Student: The target is a YdhG-like domain-containing protein: MATTFADVDEYIAALPEDVRPLLEGIRRSVRTVVPDVGETISYAMPTFLLDGQPLLHVAAWKKHIGVYPLPAMDDDLARDVEPFRGAKDTMRLPLDAVPYELFERVLAAMLQQRRAGVG

The starting design is a minibinder of 82 residues: MEERVERLRARGQDVTVKIIIDPRGEGPSSRVTYEITVRDKNGRLRRVLVRFTSLRTGVTLETVVLIARDYAEKVIDELDAE

Predicted starting complex, target first:
């Protein structure tokens, strides 16, 4: 039986109480960097949309919030992200110390990549 | 219909994720089936799981593969807790 959610609010409500504000913080960071961002549920997880197209997905796991996919990043940003990098183009935000400001820098890079037409 | 098999290692175990994306789902969403096979470090089958979900049109297969790596760890953690 597939598990899915009607919207991001429902997804967050299903999380452990101590994780909910962390995901809400991620949501807030996305809206701050991308004010006109849409949101939906895709792959049973929050998916944020720019101009109707998926920009990124986030999901809460046991010990981290996963971010998919990472954009192309300059050397400085890539260096700062490295301690949080999962496999390949993924980022893992530890639940005990979510690096919101770094995540926002990554979001800015995603937006820049989308506007450059790289995809 | 797209199909991909991703093979990965997590916590010293072999995980195979077979991903099937059926575009004939509802409107802007595709139906996704993934079949996860976990083998321990000796090659013995631990579990085969089938999961279903929906995926918005425009999400790439490569992104689905990236997510599967975190999901494989979740599956192994759940098996280890049994």
């Amino acid at each position: 039986m597939a598990t899915t959610f009607a919207d991001v609010d429902e997804y967050i409500a299903a999380l452990p109480e101590d994780v909910r504000p962390l995901l809400e913080g991620i949501r807030r960071s996305v809206r701050t960097v991308v004010p006109d961002v849409g949101e939906t549920i895709s792959y049973a997880m929050p998916t944020f949309l720019l101009d109707g197209q998926p920009l990124l997905h986030v999901a809460a796991w046991k010990k981290h919030i996963g971010v998919y996919p990472l954009p192309a990043m300059d050397d400085d940003l890539a260096r700062d992200v490295e301690p949080f990098r999962g496999a390949k183009d993924t980022m893992r935000l530890p639940l005990d110390a979510v690096p919101y400001e770094l995540f926002e820098r990554v979001l800015a890079a995603m937006l820049q990549q989308r506007r450059a037409g790289v995809g | 219909m797209e199909e991909r098999v991703e093979r990965l290692r997590a916590r010293g175990q072999d995980v195979t994720v077979k991903i099937i994306i059926d575009p004939r789902g509802e409107g802007p969403s595709s139906r996704v089936t993934y079949e996860i096979t976990v083998r321990d470090k000796n090659g013995r089958l631990r579990r085969v799981l089938v999961r279903f979900t929906s995926l918005r049109t425009g999400v790439t297969l490569e992104t689905v593969v990236l997510i599967a790596r975190d999901y494989a760890e979740k599956v192994i953690d759940e098996l280890d807790a049994e």

How does it sit on the target?

Tutor: The structures and effects discussed here are computed predictions, and real binding may differ. The binder's fourth strand runs beside target Ser42 and Tyr43, and several binder residues gather around that tyrosine. On the binder's helix, Leu66 and Ile67 supply nonpolar packing, Asp70 and Glu73 form salt bridges with target Arg92, and Tyr71 and Lys74 rest against target Trp61.

Student: What does p.Tyr71Ala do in the helix?

Tutor: It is expected to reduce affinity. Alanine removes the ring that lies against target Trp61, probably costing useful aromatic packing. The candidate has no reliable placement, so its new contacts are unknown. The starting design remains the baseline.

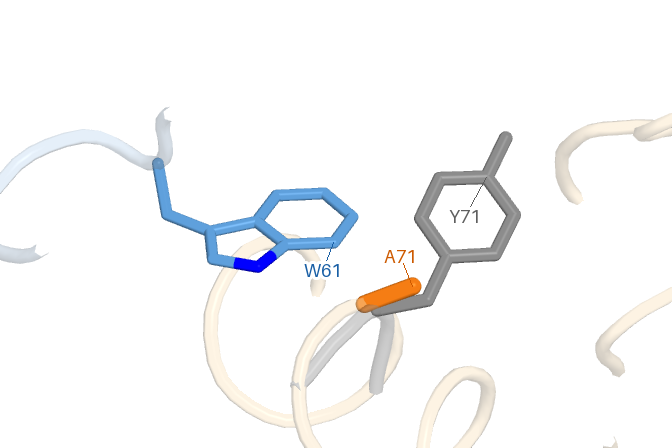
The p.Tyr71Ala site beside target Trp61, with the old side chain gray, the new one orange and the target blue. Dashes in these pictures mark polar contacts in a single prediction; only those that persist from model to model count as bonds in the text.

Student: How about p.Tyr34Phe, p.Ser54Ala and p.Val64Ser together?

Tutor: The modelled interaction gets much stronger, and this becomes the baseline. On the third strand, Phe34 keeps its contact with target Tyr43, while Ser64 in the helix adds a hydrogen bond to it. The binder's backbone bond to that tyrosine shifts from position 54 to Thr53, and binder Phe52 now meets target Tyr43 and Ala44. The fourth strand may be better seated, though no single mutation can take the credit.

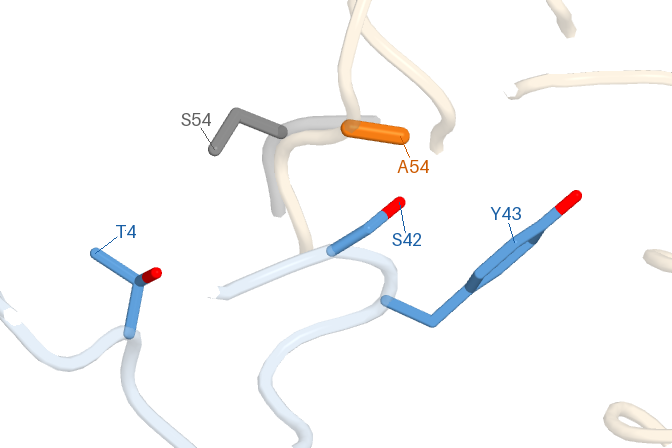
The p.Ser54Ala site with target Thr4, Ser42 and Tyr43.

Student: What happens with p.Leu66His and p.Asp70Thr?

Tutor: Predicted affinity falls sharply. In the baseline, Leu66 lies against target Asp89 and Thr90, while Asp70 bonds to target Tyr68 and Arg92. Histidine is more polar than leucine, and threonine cannot form a salt bridge. Either could matter, but the new arrangement is too uncertain to interpret.

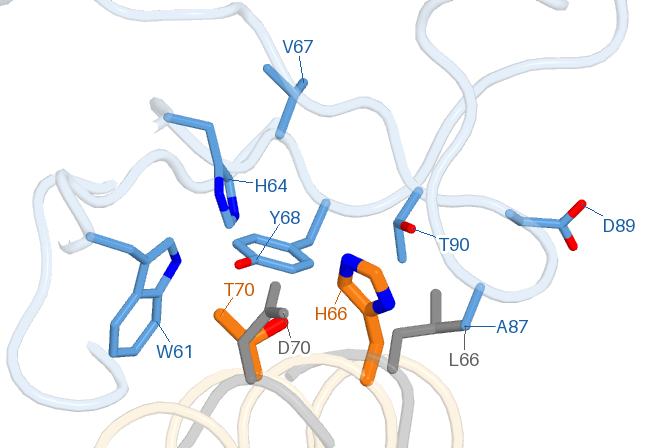
Mutations p.Leu66His and p.Asp70Thr laid onto the baseline pose, near target Trp61, Tyr68, Asp89 and Thr90.

Student: And p.Val32Trp, p.Phe52Leu and p.Gly58Ser?

Tutor: This candidate is expected to reduce affinity. Binder Leu52 only grazes target Tyr43 and Ala44, where phenylalanine packs. Ser58, in the binder's loop, leans on target Pro54, and position 32 makes no consistent contact before or after. The thinner packing at 52 is one possible cause.

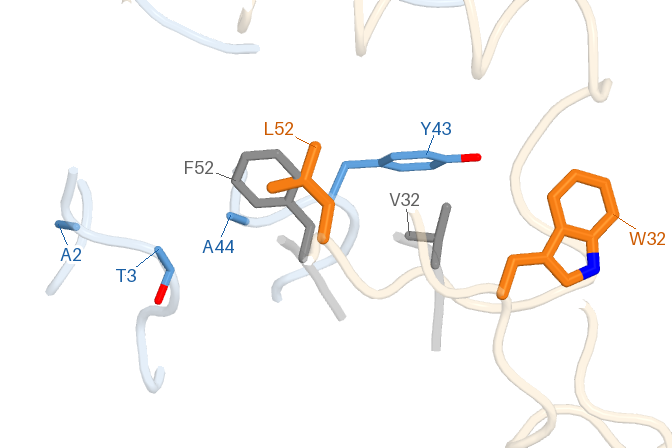
Mutations p.Phe52Leu and p.Val32Trp with target Ala2, Thr3, Tyr43 and Ala44.

Student: What about p.Ala54Gly with p.Ile67Gln?

Tutor: The modelled interaction gets far weaker. Binder Ile67 sits among target Tyr43, Met45 and Tyr68, a largely nonpolar patch that probably suits an amide poorly. Glycine may also loosen the fourth strand. Both ideas remain inferences, since the candidate cannot be placed with confidence.

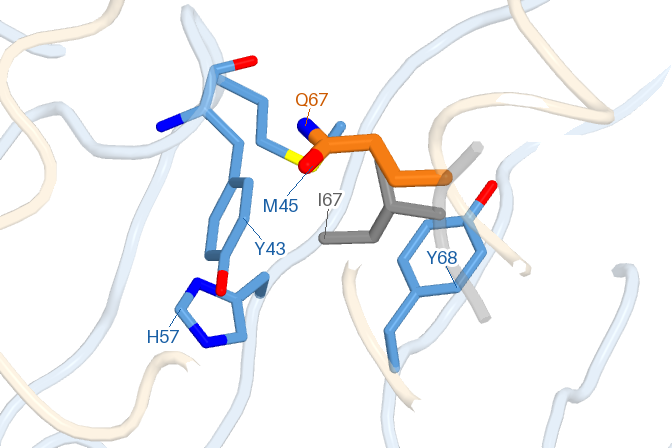
Mutation p.Ile67Gln laid onto the baseline pose, among target Tyr43, Met45, His57 and Tyr68.

Student: What does p.Ser64Tyr do alone?

Tutor: It is expected to enhance affinity and joins the baseline. Binder Tyr64 gives up serine's hydrogen bond but still contacts target Tyr43, perhaps benefiting from its broader surface. Binder Asp70 also gains hydrogen bonds to target Trp61 and His64, so a resettled helix may contribute, although binder Phe34 loses its packing.

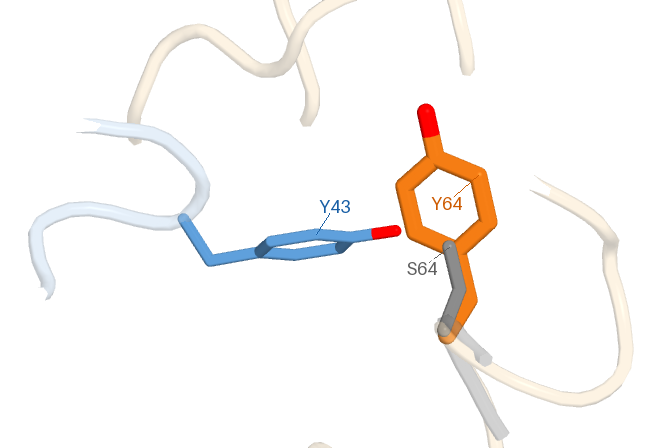
The p.Ser64Tyr site beside target Tyr43.

Student: How do p.Leu55Glu, p.Leu66Val and p.Glu73Lys fare?

Tutor: They are expected to reduce affinity greatly. Binder Leu66 spans target Pro69, Lys88, Asp89 and Thr90, whereas the shorter valine reaches only Thr90. Binder Lys73 replaces a salt bridge with a like charge near target Arg92. On the strand, Glu55 keeps the backbone bond to target Ser42 but loses the packing. All three are plausible costs.

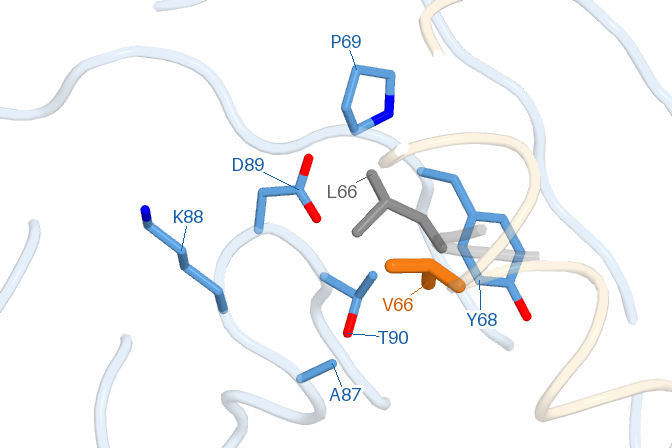
The p.Leu66Val site with target Pro69, Lys88, Asp89 and Thr90.

Student: And p.Leu66Lys by itself?

Tutor: The modelled interaction becomes much weaker. Lysine forms a salt bridge with target Asp89 and still touches Thr90, but no longer packs against Pro69 or Lys88. A new charge pair apparently cannot repay the loss of leucine's nonpolar fit against these target loops.

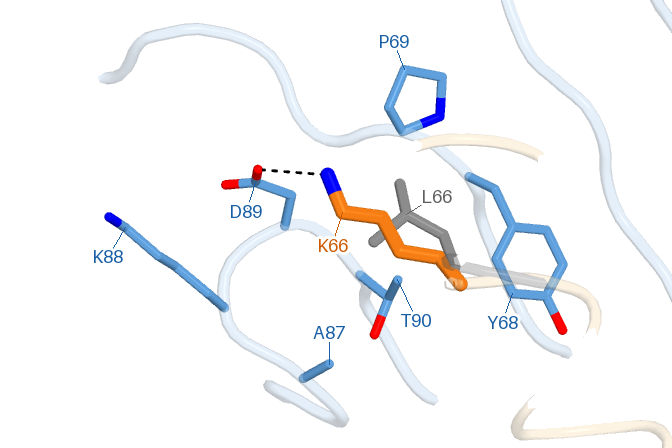
The p.Leu66Lys site with target Pro69, Lys88, Asp89 and Thr90.

Student: What if p.Leu66Lys comes with p.Phe52Tyr and p.Ile67Leu?

Tutor: Predicted affinity is again far below the baseline, and no dependable pose emerges. Binder Tyr52 adds a hydroxyl to a ring that meets target Tyr43, and Leu67 changes the branching of a well-packed side chain. The lysine could account for the drop alone, so this says little about either.

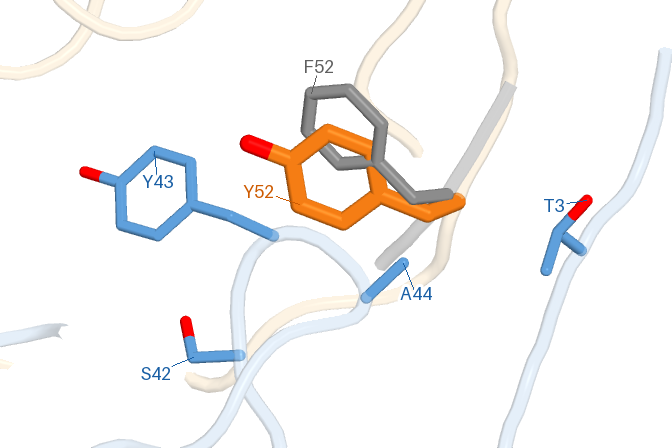
Mutation p.Phe52Tyr laid onto the baseline pose, near target Thr3, Ser42, Tyr43 and Ala44.

Student: On the fourth strand, what about p.Arg51Phe and p.Ala54Met?

Tutor: The pair is expected to reduce affinity. Binder position 51 trades a backbone hydrogen bond with target Met1 for packing against Ala2. Binder Met54 touches target Tyr43 just as alanine does, and binder Asp70 stops packing against target Tyr68. The losses may outweigh the added nonpolar surface.

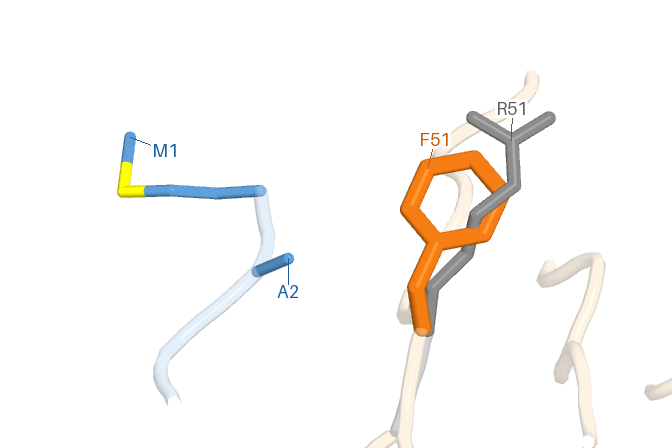
The p.Arg51Phe site with target Met1 and Ala2.

Student: What comes of p.Leu66Phe, p.Arg69Trp and p.Asp70Glu in the helix?

Tutor: The modelled interaction gets weaker. Binder Trp69 removes a like charge near target Arg92 and lies against Gly86, Ala87 and Arg92 itself. However, binder Phe66 misses target Pro69 and Lys88, and Glu70 keeps the salt bridge but loses the hydrogen bond to target Trp61. Larger side chains may fit this face less well.

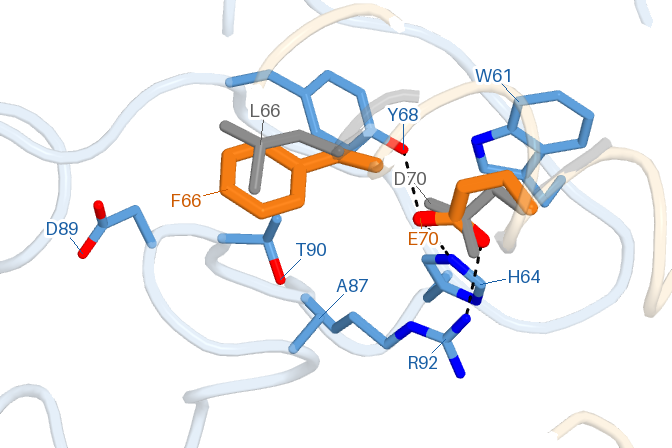
Mutations p.Asp70Glu and p.Leu66Phe with target Trp61, His64, Tyr68, Asp89, Thr90 and Arg92.

Student: How about p.Phe52Leu with p.Ala54Arg?

Tutor: This candidate is expected to enhance affinity, making it the baseline. Both positions still contact target Tyr43, so the local contacts don't explain the gain. Elsewhere, binder Thr63 reaches target His57 and binder Leu66 reaches target Tyr68, which suggests a small shift in seating.

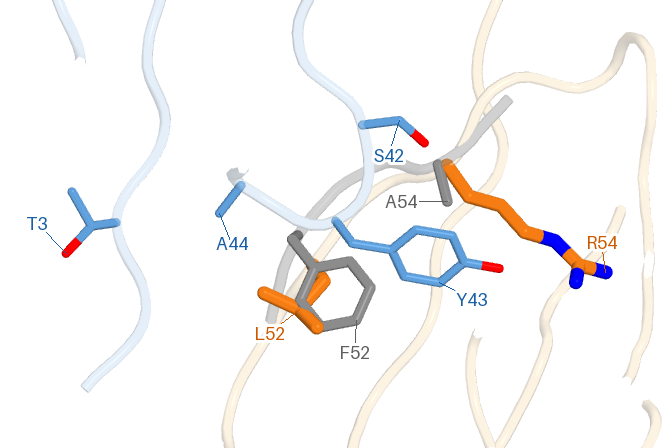
Mutations p.Phe52Leu and p.Ala54Arg with target Thr3, Ser42, Tyr43 and Ala44.

Student: What do p.Arg11Met and p.Ile67Tyr do?

Tutor: They weaken the modelled interaction substantially. Binder loop position 11 loses only a glancing contact with target Lys62. Binder Tyr67 still meets target Tyr43, Met45 and Tyr68, but the fourth strand loses its backbone bonds to target Ser42 and Tyr43. The bulkier ring may push the binder out of position.

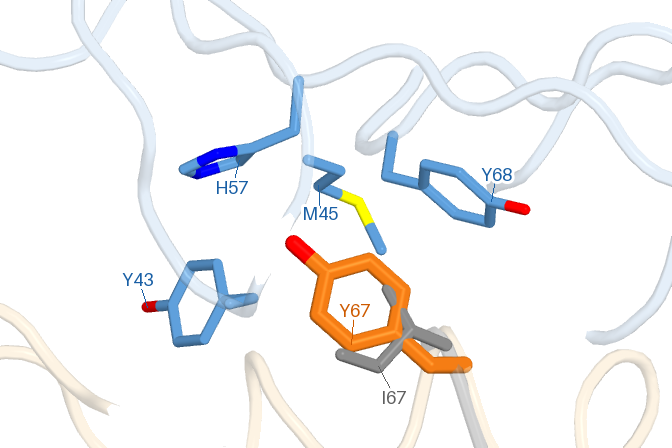
The p.Ile67Tyr site among target Tyr43, Met45, His57 and Tyr68.

Student: And p.Leu55Tyr with p.Lys74Phe?

Tutor: A large loss of affinity is expected. Binder Phe74 keeps contact with target Trp61 and adds Met1, but binder Tyr55 loses both the packing and the backbone bond at target Ser42. Binder residues 52 to 54 also lose contacts with target Tyr43, so a displaced strand is a likely explanation.

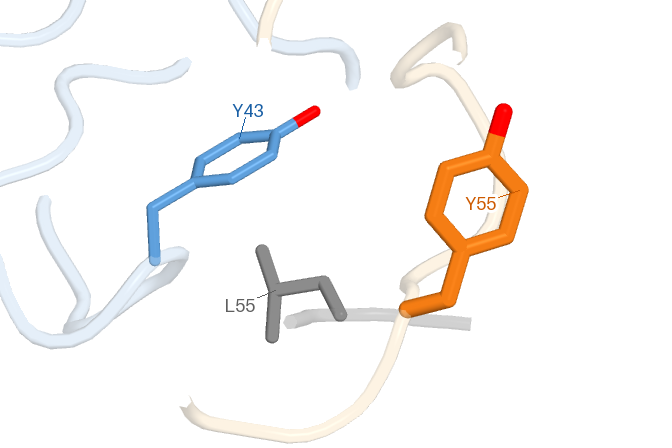
Mutation p.Leu55Tyr with target Tyr43, the baseline binder laid onto the candidate's pose.

Student: What happens with p.Arg54Ala alone?

Tutor: The modelled interaction weakens, so the baseline keeps arginine. Either side chain touches target Tyr43, but with alanine, binder Thr63 and Leu66 lose their respective contacts with target His57 and Tyr68. In this background, arginine seems to help indirectly, through the position of the helix.

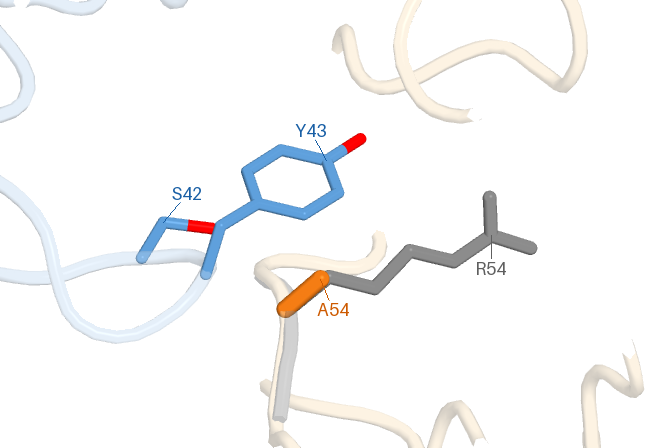
The p.Arg54Ala site with target Ser42 and Tyr43.

Student: What about p.Ser29Tyr, p.Arg54Ala and p.Tyr64Ser together?

Tutor: The combination is expected to enhance affinity and becomes the baseline. On the third strand, Tyr29 brushes target Thr40 and Ile41, where serine makes no lasting contact. Binder Ser64 regains its hydrogen bond to target Tyr43, binder Val32 now meets that ring, and binder Ile67 adds target His57. Since Arg54 and Tyr64 are each preferred in single comparisons, their effects may depend on context, and Tyr29's faint contact does not settle the cause.

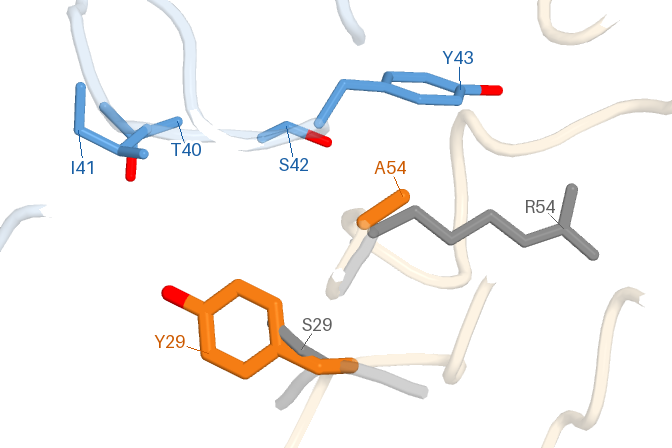
Mutations p.Arg54Ala and p.Ser29Tyr with target Thr40, Ile41, Ser42 and Tyr43.

Student: Which candidate ranks highest overall?

Tutor: That one, with this sequence: MEERVERLRARGQDVTVKIIIDPRGEGPYSRVTFEITVRDKNGRLRRVLVRLTALRTGVTLETSVLIARDYAEKVIDELDAE

It differs from the start by p.Ser29Tyr, p.Tyr34Phe, p.Phe52Leu, p.Ser54Ala and p.Val64Ser. Its interface is confidently modelled, and its predicted interaction is far stronger than the starting design's.

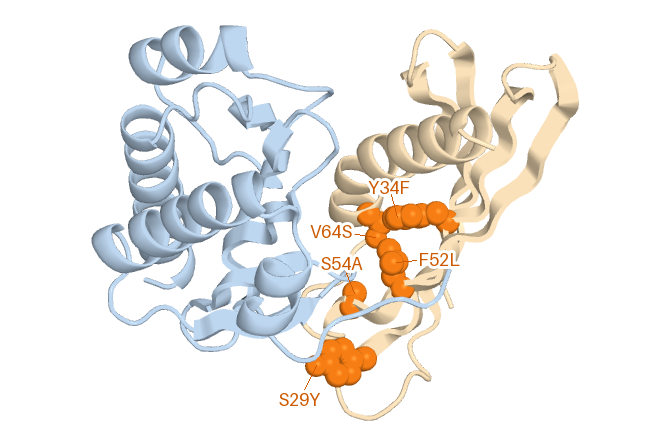
The whole final complex, with the target pale blue, the binder pale orange and side chains that differ from the start as orange spheres.

Student: So what does this target want from a binder?

Tutor: The predictions favor a strand held by backbone hydrogen bonds, from binder positions 51, 53 and 55 to target Met1, Tyr43 and Ser42. They also favor surrounding target Tyr43, here with binder Val32, Leu52, Ala54, Thr63, Ser64 and Ile67. Depending on the background, position 54 accepts alanine or arginine, and 64 serine or tyrosine.

On the binder's helix, they favor medium-sized nonpolar side chains, Leu66 and Ile67, an aromatic residue at 71 against target Trp61, and acidic Asp70 and Glu73 facing target Arg92. The clearest things to avoid are lysine at 66 and alanine at 71. Combined mutations also argue, less directly, against a polar or bulky residue at 67, losing either acid, and any change that pulls the fourth strand away from the target.